Scientist: The target is a bacterial YcfA family protein, or one domain of it: MTSRASVCIDTHMKSADVIVKLVADGWFEVARKGSHAQFKHNDKPERVTVPHPKRDIPIGTLRSIEKQSGLKLR

The starting design is a 93-residue minibinder: SARRRAYRFLRFLRRQGFSDELIASVRRLIEDAERRRSREALRHLAEVATGFEQLVSQGISLKRGSEFLETLVRVARESPEDAADVARELAAL

Co-folded model of the target and the binder:
């Protein structure tokens, strides 16, 4: 309890953290619409949209990114 | 200095064969940081350079390197600090 209370499971992911994972898997940014970056992968037809810059990406948005990219972000 | 490292990076990119368009986009980032007198932005851009040079030394193709650098440039337009973090973390993988 004490160690977990002092280090609550932080679901916080910054947009930079998501971008590292995407780029490591072969995604690259191709466009930006407002504060949303669009990523493509040469071998996949989908596009992935990431809000950037963002210090805390909402869990629903993270789930959408996971669906779009096929990655486990958490 | 961070300024000198950032400008040396432009010569590195040219020697590696990256496109003039991509090099110009990096130059604009450096010039914009100077125009704003942001020593911190210049420091982060120098960190981007260091991380990217390390990544290139790992043998990435010109095509993959161009995709990665274009991503770093777009990230840096919004946050030079984030771009430095991305470059450093990926180079460490």
């Amino acid at each position: 309890m004490t160690s977990r209370a002092s280090v609550c499971i932080d679901t916080h992911m910054k947009s930079a953290d998501v971008i590292v994972k995407l780029v490591a898997d072969g995604w690259f940014e191709v466009a930006r619409k407002g504060s949303h970056a669009q990523f493509k992968h040469n071998d996949k037809p989908e596009r992935v949209t990431v809000p950037h810059p963002k210090r805390d990406i909402p869990i629903g948005t993270l789930r959408s990114i996971e669906k779009q990219s096929g990655l486990k972000l958490r | 200095s961070a300024r000198r490292r950032a400008y040396r990076f432009l010569r590195f990119l040219r020697r590696q064969g990256f496109s003039d368009e991509l090099i110009a986009s990096v130059r604009r980032l450096i010039e914009d940081a100077e125009r704003r007198r942001s020593r911190e932005a210049l420091r982060h851009l120098a960190e981007v350079a260091t991380g990217f040079e390390q990544l290139v030394s790992q043998g990435i193709s010109l095509k993959r390197g161009s995709e990665f650098l274009e991503t770093l440039v777009r990230v840096a337009r919004e946050s030079p600090e984030d771009a430095a973090d991305v470059a450093r973390e990926l180079a460490a993988l």

How does it sit?

Colleague: All structures and binding outcomes here are computed, not measured. The binder uses its fourth and fifth helices. Its F68, V75, V86 and L90 cover a hydrophobic stripe on a target helix, formed by A16, I19, V20, V23 and A24. Binder E67, T71 and R74 lie along the target strand carrying F28 and E29, while binder E78 and D82 meet the target loop at H52.

Scientist: Each round builds on the best design so far. How does a binder with R74→V and V86→M compare with the start?

Colleague: It is predicted to bind far more weakly, with no reliable pose. R74 rests on target E29, and V86 fits among target A16, I19 and V20. Valine removes a positive charge and methionine may crowd the helix, but their effects can't be separated.

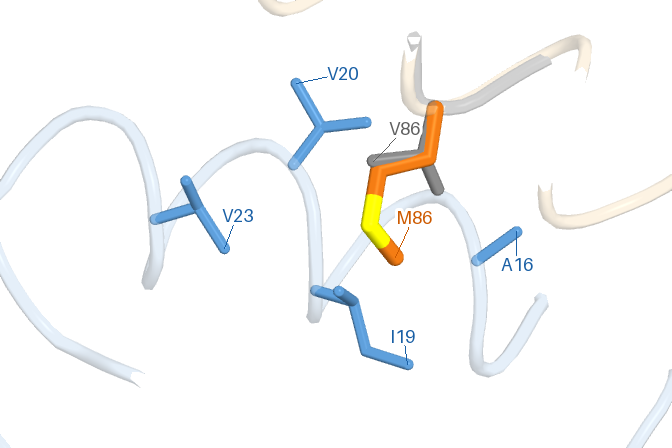
Binder V86→M, overlaid on the earlier pose, with the old side chain gray, the new one orange and target A16, I19, V20 and V23 blue. Each close-up shows one of several predicted models, with close polar atoms joined by dashes; some don't hold up in repeat predictions, and the text doesn't count them.

Scientist: Tell me if R74→Y with D82→L compromises binding.

Colleague: Yes, predicted binding is severely compromised. R74 originally meets target E29, and D82 lies against target A16 and H52. Both charges give way to greasier side chains, which may suit these partly polar surroundings poorly, though the new contacts are uncertain.

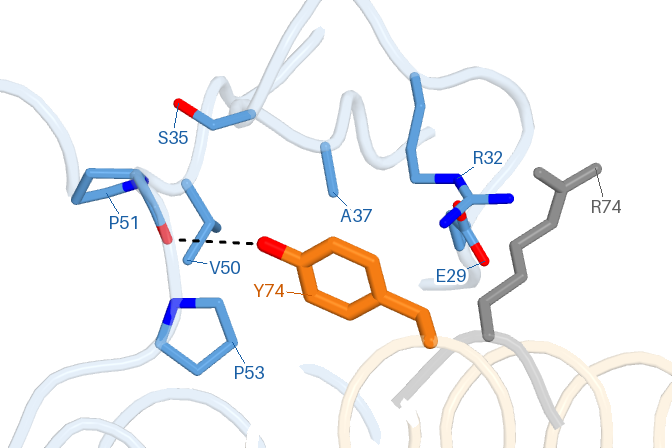
Binder R74→Y, with target residues including E29, R32 and P53.

Scientist: Do V75→A and D85→T disrupt association with the target?

Colleague: Yes, modelled association is badly disrupted, leaving no dependable pose. V75 nestles against target I19 and H52, whereas D85 only grazes target K14. Alanine could leave a hydrophobic gap, but this round doesn't isolate it.

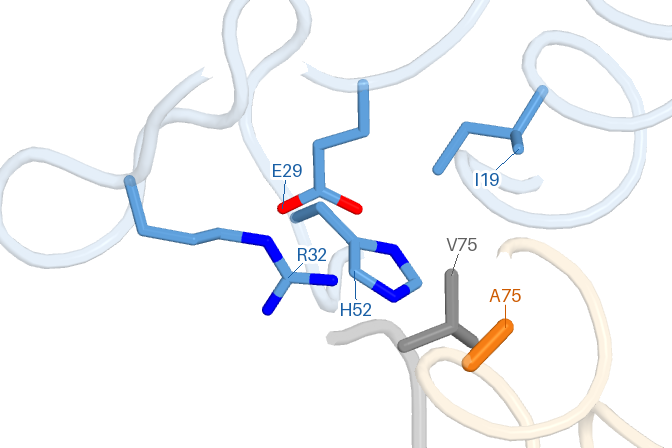
Binder V75→A, with target I19, E29, R32 and H52.

Scientist: Does combining E67→Q, V75→T, D85→E and L93→Q enhance binding?

Colleague: No, expected binding falls sharply, and the placement is uncertain. E67 lies on target F28 and hydrogen-bonds to target N42, while D85 and L93 are peripheral. Threonine resembles valine in shape but would bring a hydroxyl beside target I19, one possible cost among several.

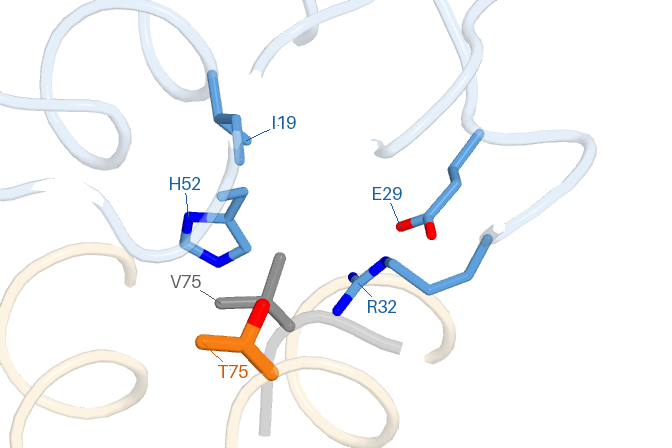
Binder V75→T, with target I19, E29, R32 and H52.

Scientist: Describe how the variant with only R74→Y binds.

Colleague: Far more weakly than the start, by prediction. This substitution alone is enough to lose a credible pose. Arginine's flexible, positive side chain probably complements target E29 in a way a neutral ring cannot.

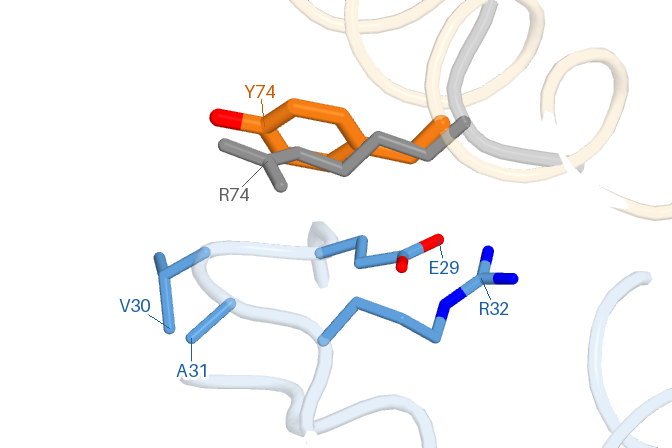
Binder R74→Y, with target E29, V30, A31 and R32.

Scientist: Does E78→A compromise binding?

Colleague: It doesn't; it strengthens predicted binding and is carried forward. Glutamate presses against target H52 and P53, while alanine just brushes those residues and target R32. Less contact does better here, perhaps because holding a carboxylate against this loop costs it favorable interactions with water.

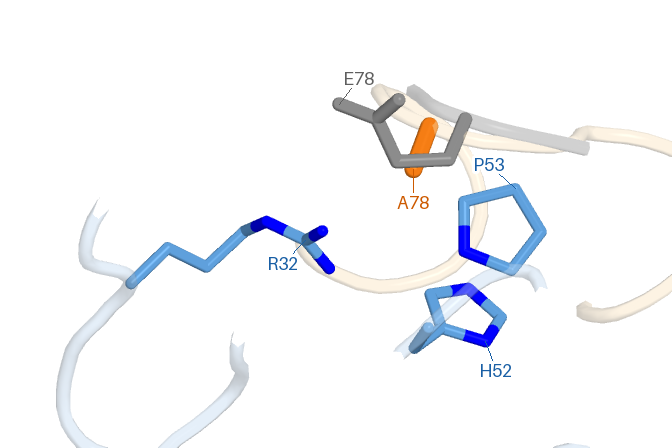
Binder E78→A, with target R32, H52 and P53.

Scientist: On that background, do Q54→R and E67→Q disrupt association?

Colleague: Yes, computed association is heavily disrupted. Q54, on the binder's third helix, has no lasting target contact, while E67 meets target F28 and N42. With no trustworthy pose for the variant, the contacts don't explain the loss.

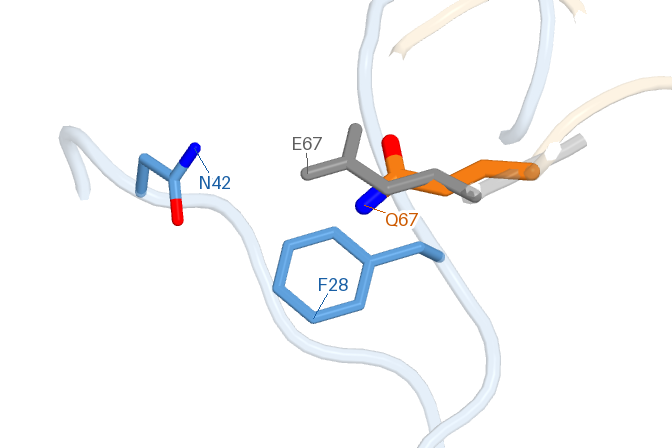
Binder E67→Q, with target F28 and N42.

Scientist: Do E67→Y, T71→K, E89→K and L93→W enhance binding?

Colleague: No, they greatly reduce predicted binding and leave the pose unresolved. T71 hydrogen-bonds to the backbone of target E29, a short link lysine may struggle to reproduce. The other substitutions alter side chains beside target F28, V20 and A24, so the blame could be shared.

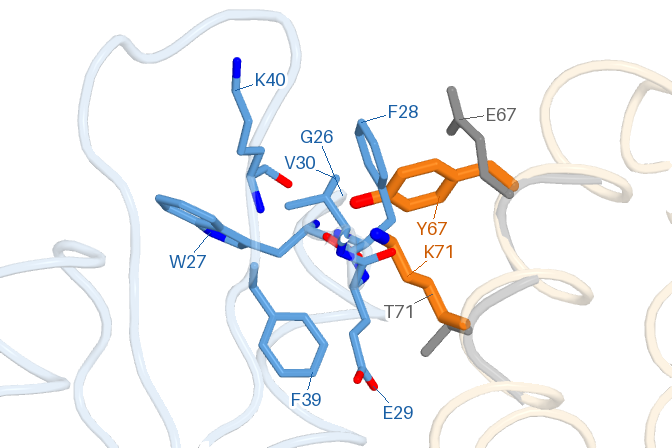
Binder E67→Y and T71→K, overlaid on the earlier pose, with target residues including F28, E29 and F39.

Scientist: How does T71→W with D82→Y compare with the best design so far?

Colleague: It is expected to bind far more weakly, with no clear placement. Compact T71 and D82 sit against target E29 and A16, respectively. Large rings may not fit there, and tryptophan also removes threonine's hydroxyl from the strand edge.

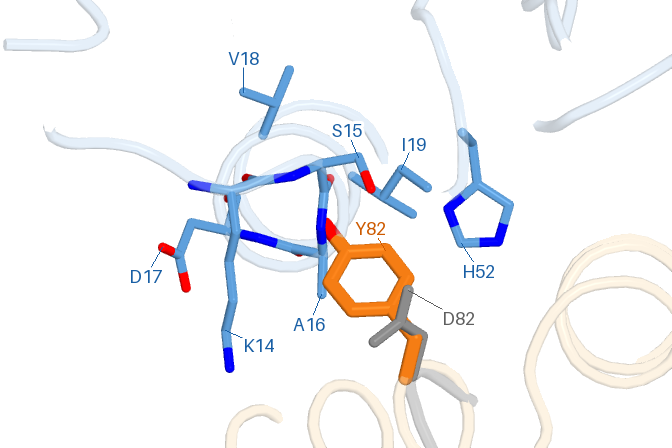
Binder D82→Y, overlaid on the earlier pose, with target residues including K14, A16 and H52.

Scientist: Tell me if A78→S compromises binding.

Colleague: Yes, modelled binding is weaker, so alanine stays. Serine hydrogen-bonds to target R32 and leans on target P53, but binder R74 loses its hydrogen bond to the target's E29 backbone and its packing against V30. The new bond apparently fails to repay those losses.

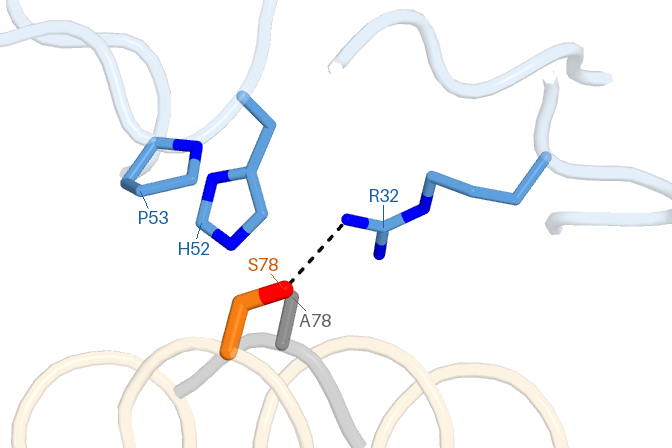
Binder A78→S, with target R32, H52 and P53.

Scientist: Do E67→Q and L93→I disrupt association?

Colleague: No, predicted association is strongly promoted, and both are carried forward. Q67 keeps the contacts with target F28 and N42, and I93, like leucine, skims target A24. Binder R74 moves its hydrogen bond from the target backbone at E29 to V30, and binder D85 loses a salt bridge to target K14. Shedding charge beside F28 might help, but E67→Q also appears in two much poorer variants, so neither substitution earns sole credit.

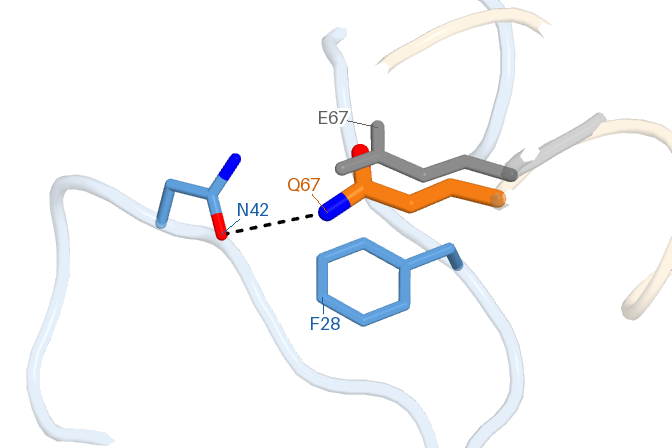
Binder E67→Q, with target F28 and N42.

Scientist: Does E89→R enhance binding?

Colleague: No, computed binding is essentially unaltered, and the best design so far stands. Arginine keeps the contact with target V20 and forms a salt bridge with target D17, while binder R74 gains a backbone hydrogen bond to target R32. Competition from water may leave such bonds little net value.

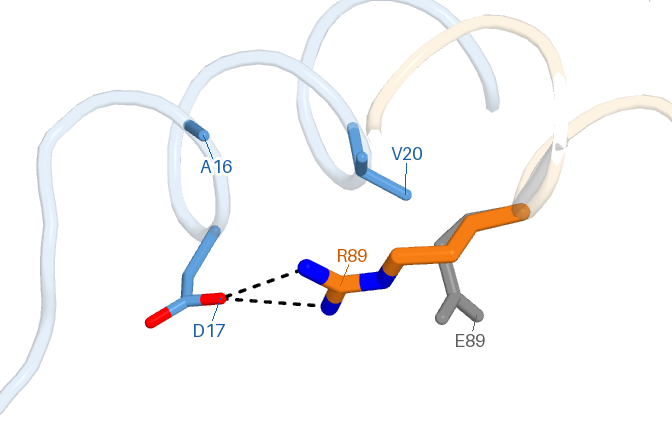
Binder E89→R, with target A16, D17 and V20.

Scientist: Describe how the variant with R74→Y and L90→V binds.

Colleague: Much more weakly in the prediction, without a settled pose. R74 lies along target E29 and V30, bonding to the latter's backbone, and L90 covers target V23 and A24. Tyrosine's poor showing alone makes it a suspect, though valine's shorter reach could contribute.

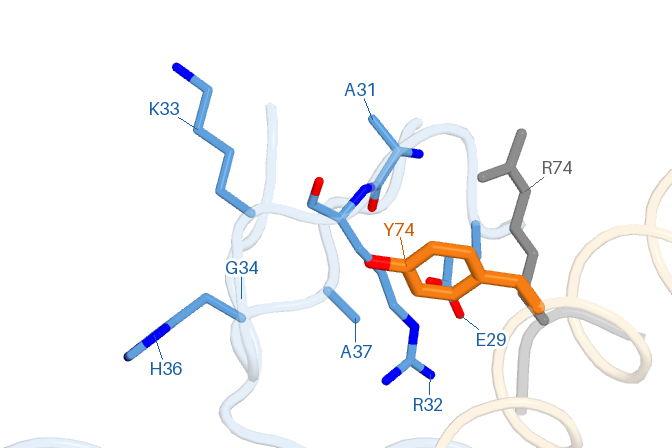
Binder R74→Y, overlaid on the earlier pose, with target residues including E29, A31 and R32.

Scientist: Is binding compromised by R64→A?

Colleague: Yes, predicted binding drops steeply, and no convincing pose remains. R64 only grazes target G26 in the best design so far, which doesn't explain so large an effect. Its hydrogen bond to the backbone of target V23 in the starting design suggests that its reach may matter.

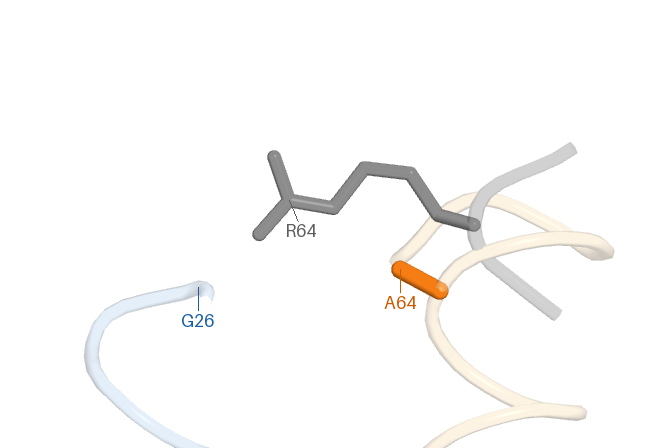
Binder R64→A, with target G26.

Scientist: Does E70→Q disrupt association?

Colleague: No, modelled association is about the same, and the variant is set aside. Neither side chain makes a persistent target contact here, which fits the indifference to charge.

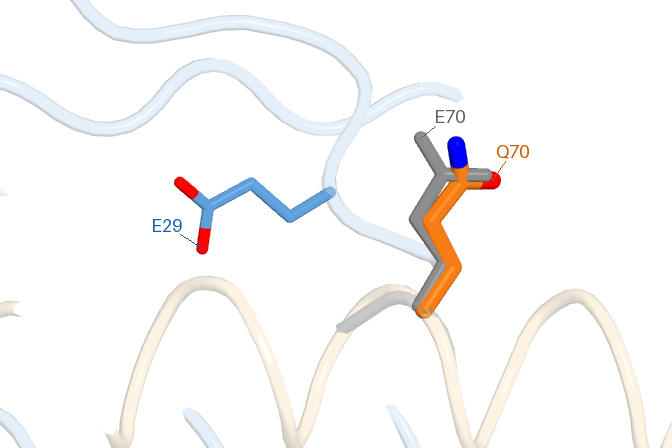
Binder E70→Q, with target E29.

Scientist: Do R64→Q, Q67→H, R74→L and D85→I enhance binding?

Colleague: No, expected binding is greatly reduced, and the binder shifts. L74 now meets target I19 and H52, I85 meets target A16, D17 and V20, and Q64 bonds to target V23's backbone. H67 stays on target F28, but the hydrogen bonds from binder positions 67, 71 and 82 to target N42, E29 and H52 disappear. Extra hydrophobic contact seems a poor exchange for that polar alignment.

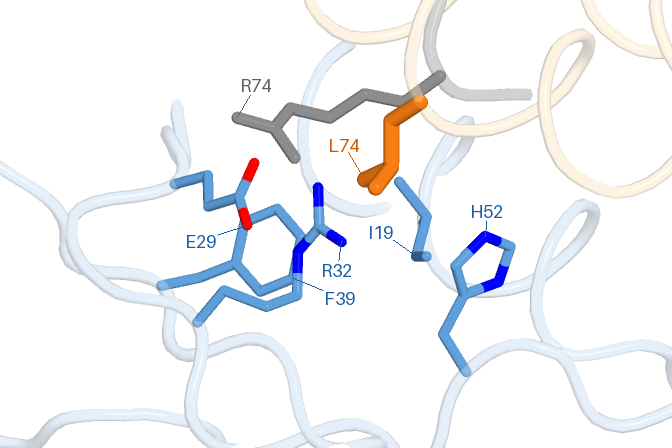
Binder R74→L, with the old binder overlaid on the new pose and target residues including I19, E29 and H52.

Scientist: How does a variant with K63→T, R64→T, V75→T and E89→P compare?

Colleague: It is predicted to bind far more weakly, and its position is unclear. K63 and R64 lightly touch target N42 and G26, V75 meets target I19 and H52, and E89 meets target V20. Proline could distort the binder's fifth helix, and polarity at 75 is again a possible cost.

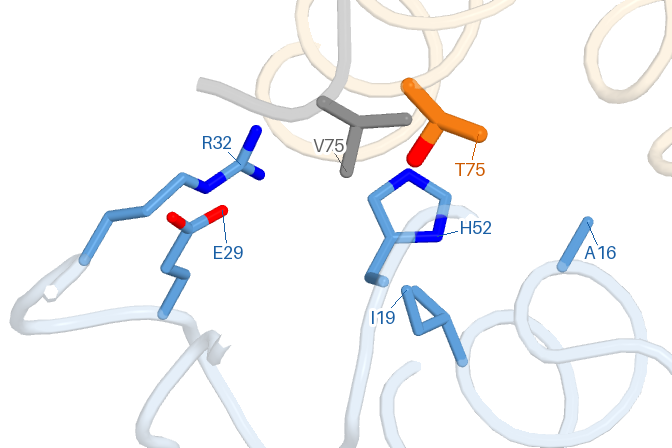
Binder V75→T, with target residues including A16, I19 and H52.

Scientist: Tell me if F68→I, E70→Q, E89→R and I93→L compromise binding.

Colleague: They don't; they strengthen computed binding, and all are kept. I68 retains the contact with target V23, Q70 now bonds to target E29's backbone, and binder T71 gains contact with target F39. R89 pairs with target D17, despite the nearby positive charge of target K14, and L93 brushes target A24. E70→Q and E89→R each change little alone, so the gain may come from the other substitutions or from the combination.

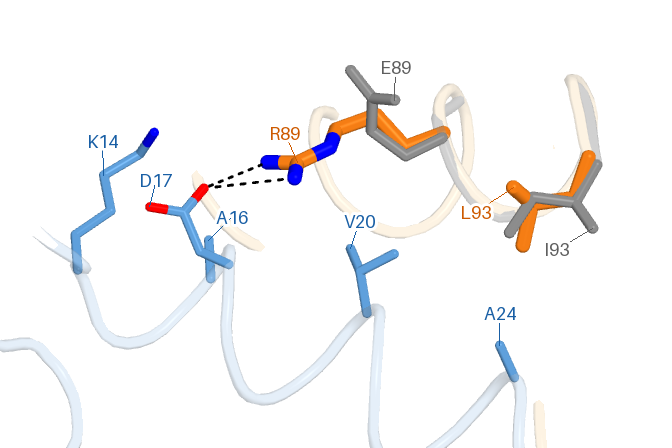
Binder E89→R and I93→L, with target K14, A16, D17, V20 and A24.

Scientist: Do K63→Y, T71→I, V75→T and L90→P disrupt association?

Colleague: Yes, predicted association is severely disrupted, with no reliable placement. K63 scarcely reaches target N42, but the others are central. Isoleucine removes T71's hydroxyl beside target E29, threonine adds one beside target I19, and proline may bend the helix where L90 covers target V23 and A24. Any could contribute.

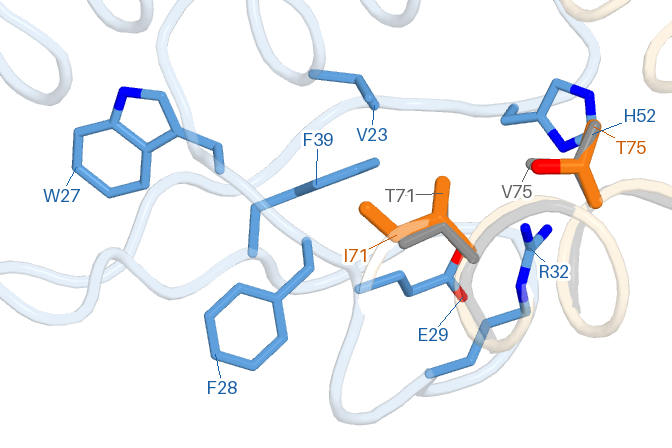
Binder T71→I and V75→T, overlaid on the earlier pose, with target residues including E29, F39 and H52.

Scientist: Which design is best overall?

Colleague: The one carrying E67→Q, F68→I, E70→Q, E78→A and E89→R. It has a confidently modelled interface and is predicted to bind far better than the start: SARRRAYRFLRFLRRQGFSDELIASVRRLIEDAERRRSREALRHLAEVATGFEQLVSQGISLKRGSQILQTLVRVARASPEDAADVARRLAAL

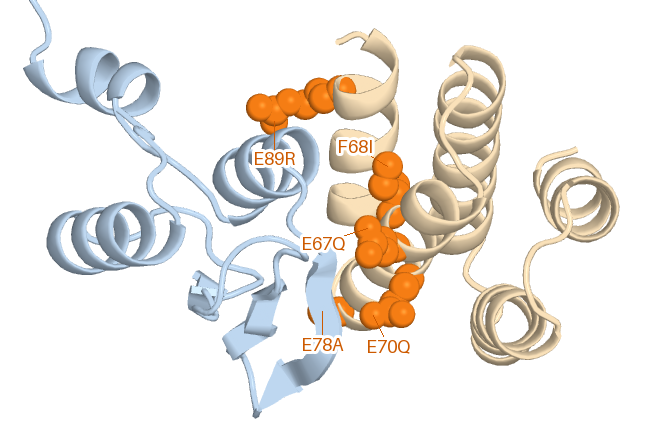
The final complex, with the target pale blue, the binder pale orange and side chains that differ from the start as orange spheres.

Scientist: What does this target want from a binder?

Colleague: The predictions favor aliphatic side chains over the target's hydrophobic helix, supplied by binder I68, V75, V86 and L90. Around them they favor polar partners: binder Q70, T71 and R74 bonding to the target backbone at E29 and V30, R64 reaching target V23's backbone, Q67 meeting target F28 and N42, and D82 meeting target H52. Binder R89 complements target D17, though it adds little alone.

Single substitutions give the clearest preferences: arginine over alanine at 64, arginine over tyrosine at 74, and alanine over glutamate or serine at 78. More tentatively, since the evidence comes from combinations, the predictions favor keeping threonine at 71 and avoiding a smaller or polar residue at 75, hydrophobic bulk at 82, and proline in the fifth helix.